Client: An exposed leucine on a strand of my target, a DUF4468 domain-containing protein from Antarcticibacterium, lies beneath several side chains of my 76-residue minibinder.

Target: MKITLLFLLVLTTTSGISQEVYTSHATQHFPSAEVISMDRVITVDDQKITIKSVTNENKVKIQTLQITGKVTNYDNGYSFVEYRCTTRNSRSPSTVIIKKDRPSFITLLQPSLTDHNTLEELKILLDR

Starting binder: MKIKISMEEKQFILRKVHHYEIIRKLFYKVLEEGNYKILRKMLKIIKENPNNYEKMLKELLKLLEPYFKKKEKEKQ

This is the structural model for those sequences.
Amino acid sequence: MKITLLFLLVLTTTSGISQEVYTSHATQHFPSAEVISMDRVITVDDQKITIKSVTNENKVKIQTLQITGKVTNYDNGYSFVEYRCTTRNSRSPSTVIIKKDRPSFITLLQPSLTDHNTLEELKILLDR
Amino acid sequence: MKIKISMEEKQFILRKVHHYEIIRKLFYKVLEEGNYKILRKMLKIIKENPNNYEKMLKELLKLLEPYFKKKEKEKQ
């Protein structure tokens, strides 16, 4: 009985690596404030943020952001985590901002895909 | 560098002001106009106030409000 319980504890111990998964069906673009329908799955672990998006043509786009820095900030009584990120291939800077408690959206700052000098700001609206 | 304001610098500004709608909107106007003098002044104000968020916001508002008030007058 004790040996079997130890086996179960070993088999059921998950790693100490935390992973958060968020889903989304809509994204707000700035400065226009336009909301666009798009399904996304956002995965956050200690090393990277992965954004999987499904386009209107049912193509899957995967964006992987390597976390290079993490800062917790406070504003108006709320805690936010700012992830400083880079893309692996272009080393382009990106920022991901997530409220620590029950976030309703994720903010993504990145270079525009069509013009790397243009700032793109996305508010990825989260599903519950 | 020859680039007047980098992507990292643009994101730095926005990280500091994204919660304050008036300054965020004015920042996008300055970006669209390509007014690098104002963008550099915004960077300087933010960098000079790393631990005083209230002073930073007050100075940014002071910088940006007269600039846009002057532009509106010139349009009339």
């Amino acid at each position: 009985m004790k040996i079997t319980l130890l086996f179960l504890l070993v088999l059921t111990t998950t790693s100490g690596i935390s992973q958060e998964v968020y889903t989304s069906h809509a994204t707000q673009h700035f400065p226009s404030a336009e909301v666009i329908s798009m399904d996304r799955v956002i995965t956050v672990d200690d090393q990277k943020i992965t954004i999987k998006s499904v386009t209107n043509e049912n193509k899957v786009k995967i964006q992987t952001l390597q976390i290079t820095g993490k800062v917790t900030n406070y504003d108006n009584g709320y805690s936010f985590v700012e992830y400083r990120c880079t893309t692996r291939n272009s080393r382009s800077p990106s920022t991901v901002i997530i409220k620590k408690d029950r976030p309703s959206f994720i903010t993504l700052l990145q270079p525009s895909l069509t013009d790397h000098n243009t700032l793109e700001e996305l508010k990825i609206l989260l599903d519950r | 560098m020859k680039i007047k304001i980098s992507m990292e610098e643009k994101q730095f500004i926005l990280r500091k002001v994204h919660h304050y709608e008036i300054i965020r909107k004015l920042f996008y106007k300055v970006l669209e106009e390509g007014n690098y003098k104002i963008l550099r002044k915004m960077l300087k104000i933010i960098k000079e106030n790393p631990n005083n968020y209230e002073k930073m916001l007050k100075e940014l508002l002071k910088l940006l409000e007269p600039y846009f008030k002057k532009k509106e007058k010139e349009k009339q």

How do they fit together?

Consultant: Every structure here, and every gain, loss or lack of change, is a computed estimate, not a measurement. That leucine, target L119, meets binder M7, K10, L14 and F27. The binder's first helix lies across the target's strands, its second reaches target F30 and E121, and the loop between them touches target D75. Each mutant is compared with the parent sequence, the best binder so far.

Client: What happens with K10->Y in helix 1 and H19->A in the loop?

Consultant: A large loss is predicted. K10 hydrogen-bonds to the backbone of target N117, and H19 rests against target D75 and F80. The mutant has no reliable docked arrangement, so its contacts cannot show which substitution matters.

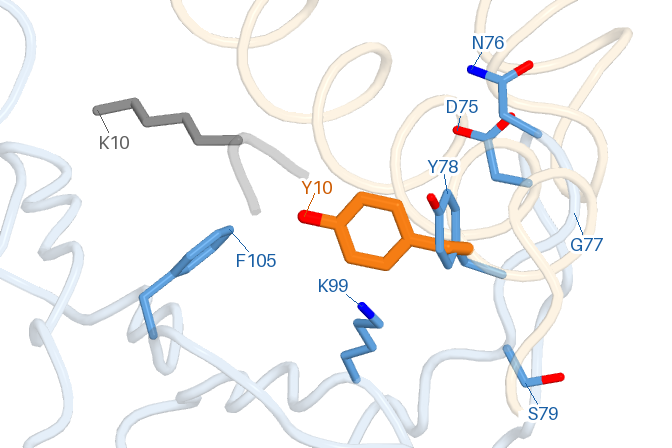
K10->Y, overlaid on the parent's pose, with target D75, N76 and Y78; close-ups show old side chains gray, new ones orange and target residues blue. Dashes in these pictures mark polar contacts in a single prediction; the text counts only contacts that most of the models share.

Client: And M7->F with F27->I, in helices 1 and 2?

Consultant: This pair is predicted to be strongly deleterious. Flexible M7 nestles among target P93, P111, N117 and L119. The rigid ring keeps P111 and L119 but trades the others for neighbors, while I27 loses phenylalanine's contact with target L119. Either could disturb the fit.

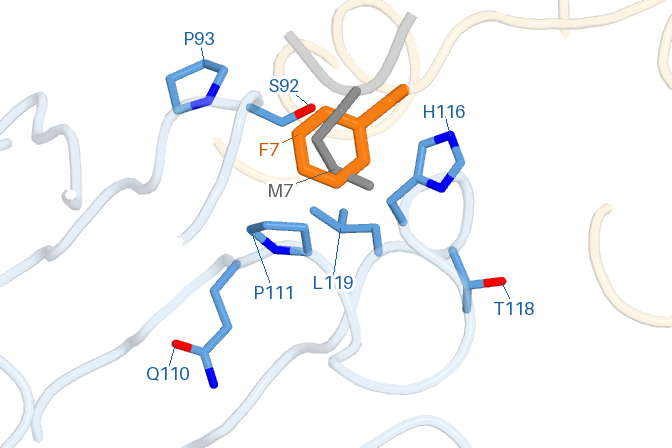
M7->F with target S92, Q110, P111 and L119.

Client: How about H19->R, plus I23->L and R24->K in helix 2?

Consultant: That gives a predicted gain. R19 keeps histidine's contact with target F80, reaches target Y78 and forms a salt bridge with target D75, which binder Y20 and Y53 now also touch. K24 preserves arginine's bridge to target E121, and position 23 stays off the interface. Charge pairing at D75 plausibly helps, though no substitution is isolated. This becomes the parent sequence.

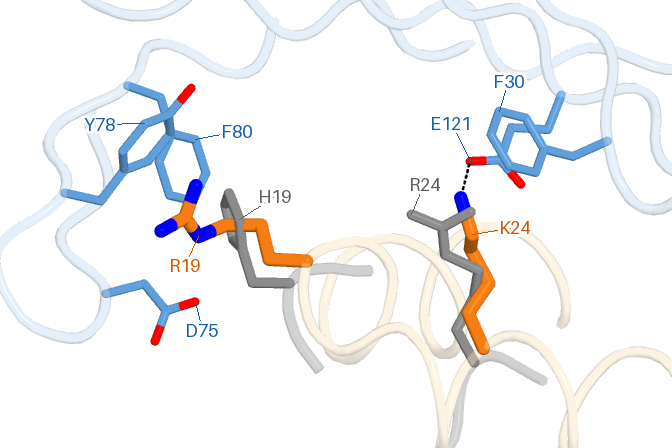
H19->R and R24->K with target F30, D75, F80 and E121.

Client: What about K4->A, E8->Q and Y28->Q?

Consultant: The predicted loss is large. Y28 in helix 2 lies against target F30 and P31 and hydrogen-bonds to target E121; glutamine turns to target L119 instead. The pose shifts, Q8 only grazes target P93, and position 4 touches nothing. Losing the aromatic ring may remove an anchor.

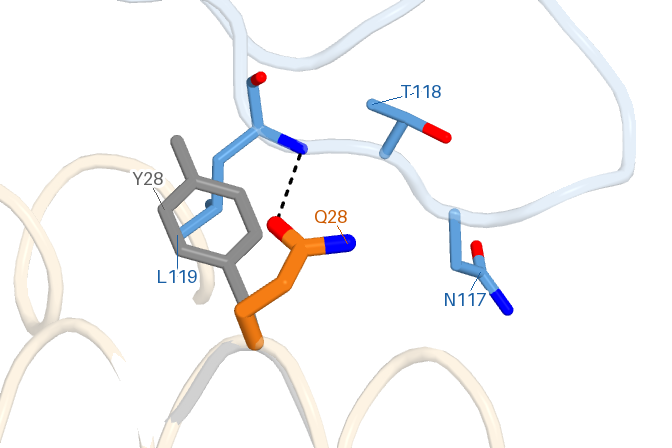
Y28->Q, with the old binder overlaid on the new pose, beside target N117, T118 and L119.

Client: And H18->V in the loop with Y53->K in helix 4?

Consultant: Together they are predicted to be beneficial. Y53 merely leans on target D75, whereas lysine forms a salt bridge with it and hydrogen-bonds to the backbone of target Y74. V18 only brushes target I97, where histidine sat more closely. The added charge pair seems the likelier cause. Both substitutions enter the parent sequence.

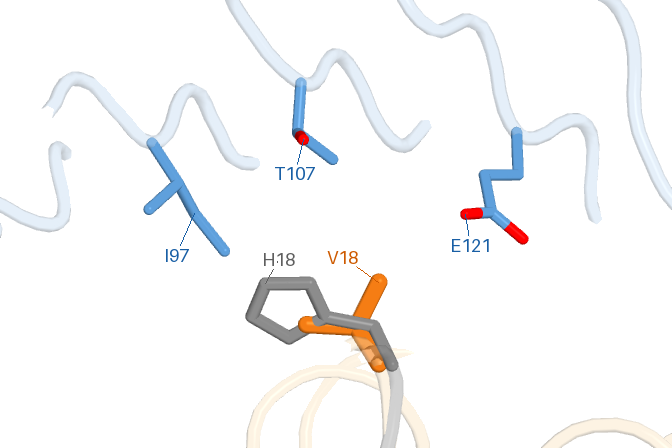
H18->V with target I97, T107 and E121.

Client: What do K4->P, Q11->I and E32->R do?

Consultant: They are predicted to be neutral. Q11 in helix 1 hydrogen-bonds to target T95 and the backbone of target P93. Isoleucine cannot, but lies against target P93, L109, Q110 and L119, so nonpolar contact may compensate. Positions 4 and 32 remain off the interface.

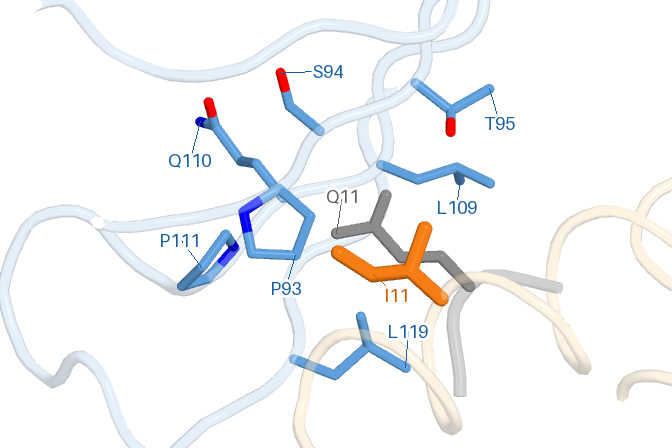
Q11->I with target P93, T95, L109 and L119.

Client: Suppose Q11->I comes with I3->K?

Consultant: No real change is predicted. I11 makes the same trade of hydrogen bonds for packing, and position 3, near the binder's N-terminus, has no lasting target contact either way.

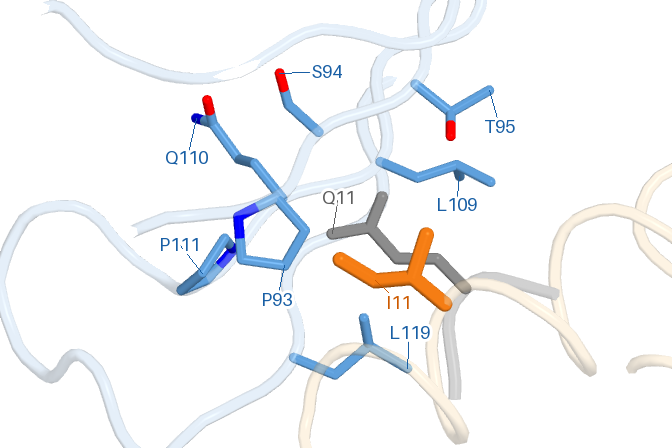
Q11->I beside target P93, L109 and Q110.

Client: And Q11->I with L43->K and K69->F?

Consultant: This mutant is also predicted to be neutral. I11 touches target P93, L109 and Q110, though not L119. The other substitutions, in helices 3 and 4, lie away from the target.

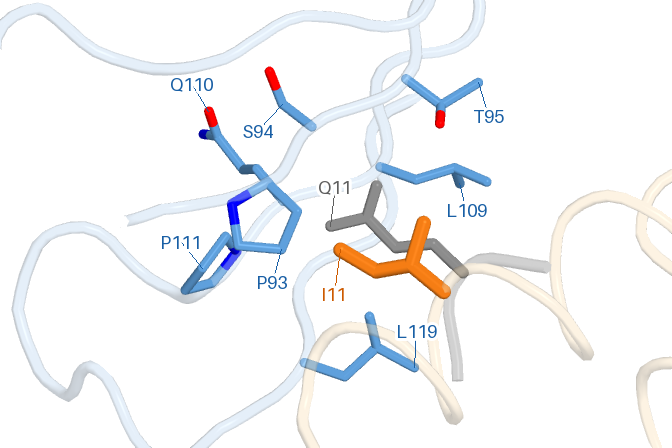
Q11->I among target S94, T95 and L109.

Client: What about Q11->I, L31->Y and K75->N?

Consultant: Neither gain nor loss is predicted. L31 in helix 2 hardly reaches target L119, while tyrosine rests on it and hydrogen-bonds to its backbone. That may be offset by binder K10 losing its bond to target N117. I11 packs as before, and binder position 75 makes no contact.

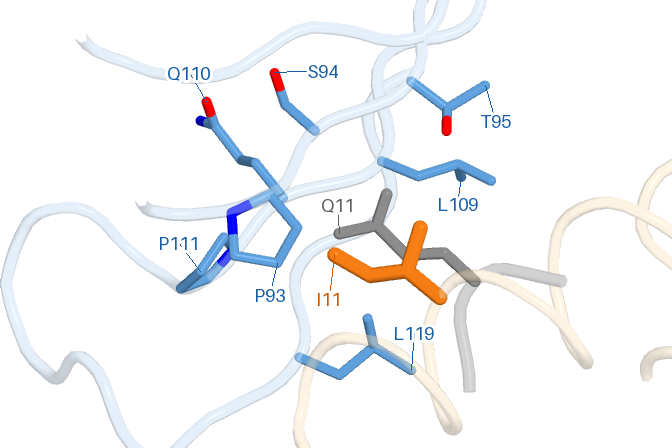
Q11->I with target P93, L109 and P111.

Client: How does Q11->I fare with E21->P?

Consultant: The predicted effect is neutral. I11 again replaces glutamine's hydrogen bonds with packing. Position 21 does not contact the target, and proline is often tolerated near the start of a helix, as here in helix 2.

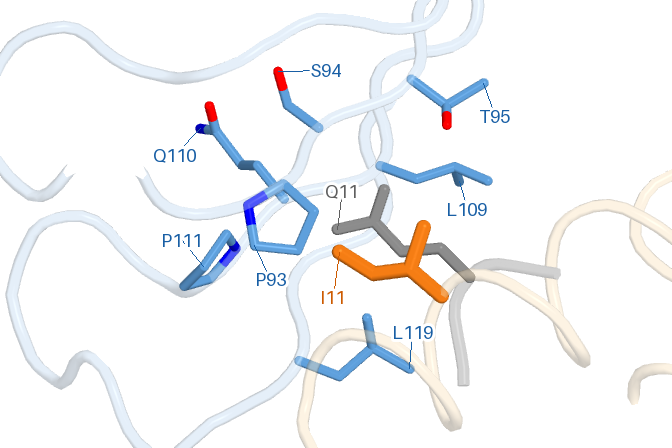
Q11->I near target T95, L109 and Q110.

Client: And K2->V, Q11->I and K44->R?

Consultant: The prediction is essentially unchanged. Positions 2 and 44 stay clear of the target. With I11 in its usual place, binder M7 exchanges target P93 for T118, apparently without net cost.

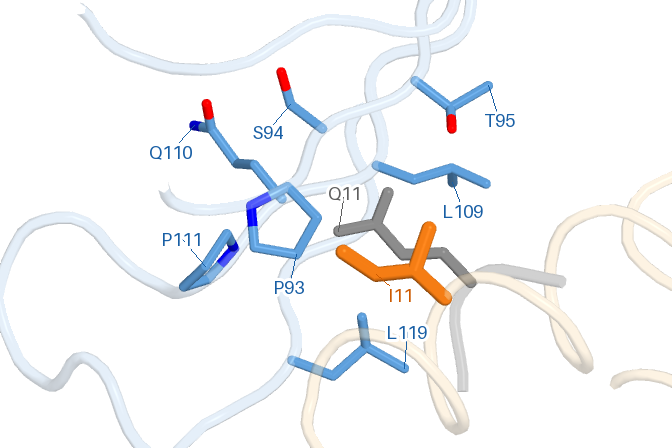
Q11->I alongside target P93, Q110 and P111.

Client: What of Q11->I, Y20->H and E32->R?

Consultant: These are predicted to be neutral overall. I11 packs as before and R32 touches nothing. Histidine gives up the hydrogen bond from loop residue Y20 to target D75, suggesting that this bond is dispensable.

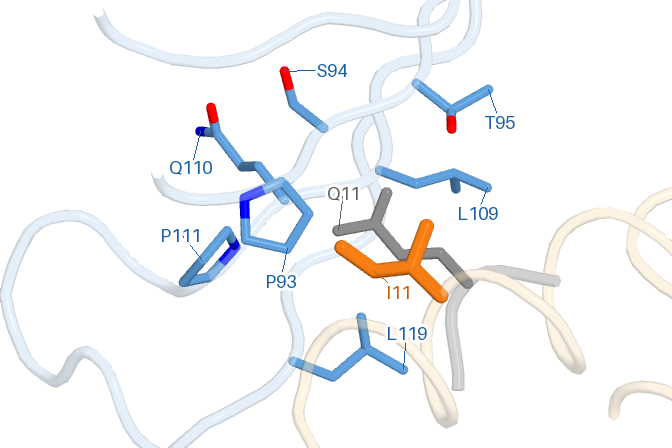
Q11->I with target S94, L109 and Q110.

Client: And Q11->H, L14->F and V18->A?

Consultant: A large predicted loss follows. H11 keeps a hydrogen bond to target T95 but loses glutamine's bonds to the backbone. L14 in helix 1 spans target L109, L119 and E121; phenylalanine leaves L119 for T107. A18 loses its light contacts. Since isoleucine also forgoes those backbone bonds, poorly fitting rings are a likelier explanation.

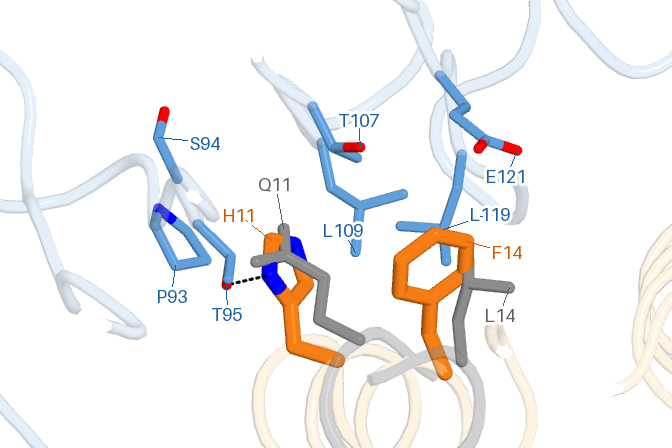
Q11->H and L14->F with target T95, T107, L109 and L119.

Client: What happens with I22->E and K44->R?

Consultant: Their predicted effect is neutral. Neither position, in helices 2 and 3, contacts the target before or after, so the parent sequence stands.

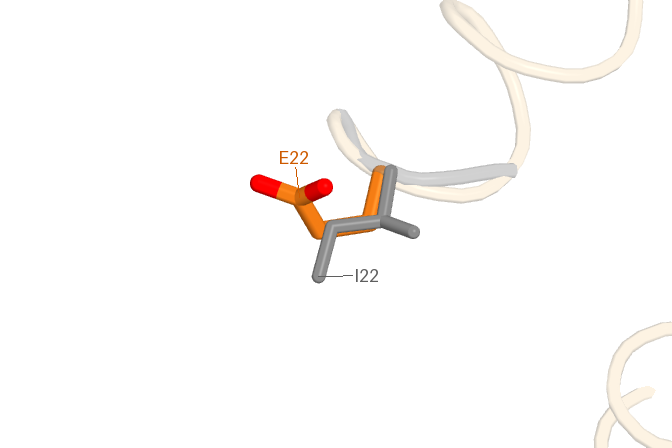
I22->E, with no target residue close enough to draw.

Client: And K4->P with N52->D?

Consultant: No appreciable change is predicted. Both are loop positions without steady target contact, even though the new aspartate adjoins binder K53.

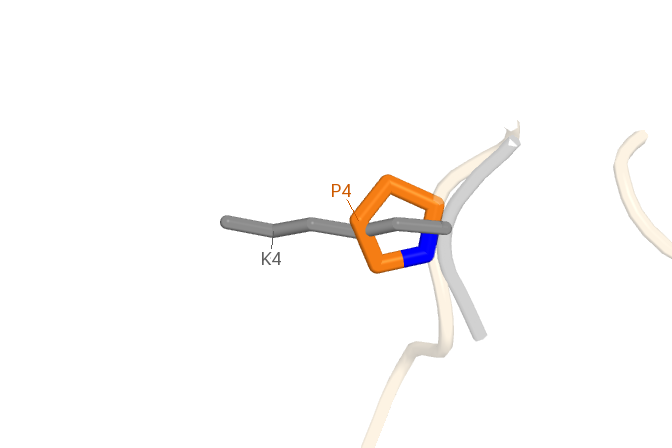
K4->P, with no target residue near enough to show.

Client: How about E8->W, L14->V and R19->K?

Consultant: The combination is predicted to be strongly deleterious. Shorter V14 keeps only target L109. K19 still bridges to target D75 but loses target F80. W8 adds target R84 to its P93 contact, while binder R15 loses its contact with R84 and its hydrogen bond to target T95. Any of these could contribute.

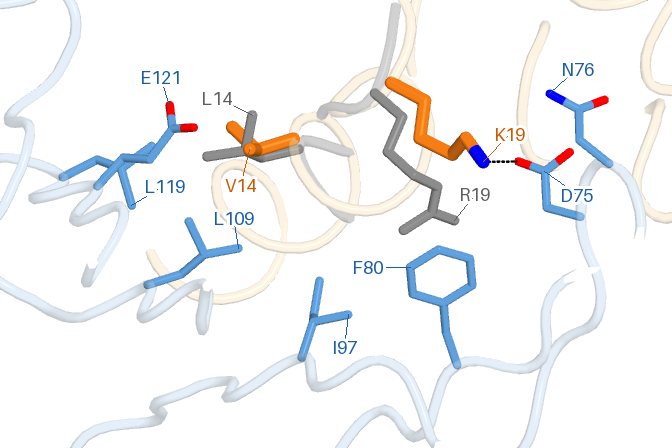
R19->K and L14->V with target D75, F80, L109 and L119.

Client: So which design is best, and what does this target want?

Consultant: The best carries H18->V, H19->R, I23->L, R24->K and Y53->K, with a confidently modelled interface and a predicted gain over the start.

Final binder: MKIKISMEEKQFILRKVVRYEILKKLFYKVLEEGNYKILRKMLKIIKENPNNKEKMLKELLKLLEPYFKKKEKEKQ

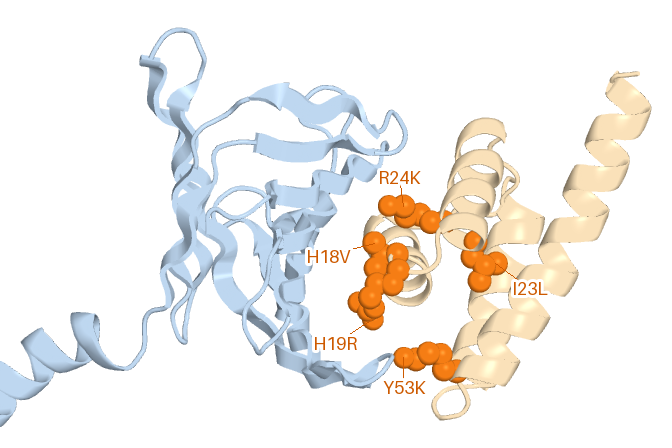
The final complex, target pale blue and binder pale orange, with side chains that differ from the start as orange spheres.

The predictions favor positive side chains around the target's acids: binder R19 and K53 at D75, K24 at E121, and R15 at E82. They favor covering target L109 and L119 with flexible methionine at binder position 7, leucine at 14 and phenylalanine at 27, while Y28 rests on target F30 and P31 and K10 bonds to the target's backbone. Position 11 accepts hydrogen-bonding glutamine or nonpolar isoleucine, and the tested positions away from the interface mostly appear tolerant.

They disfavor mutants that put rings at binder positions 7, 8, 10, 11 or 14, or smaller side chains at 14, 19, 27 or 28. Those substitutions all come in combinations, so each individual warning remains an inference.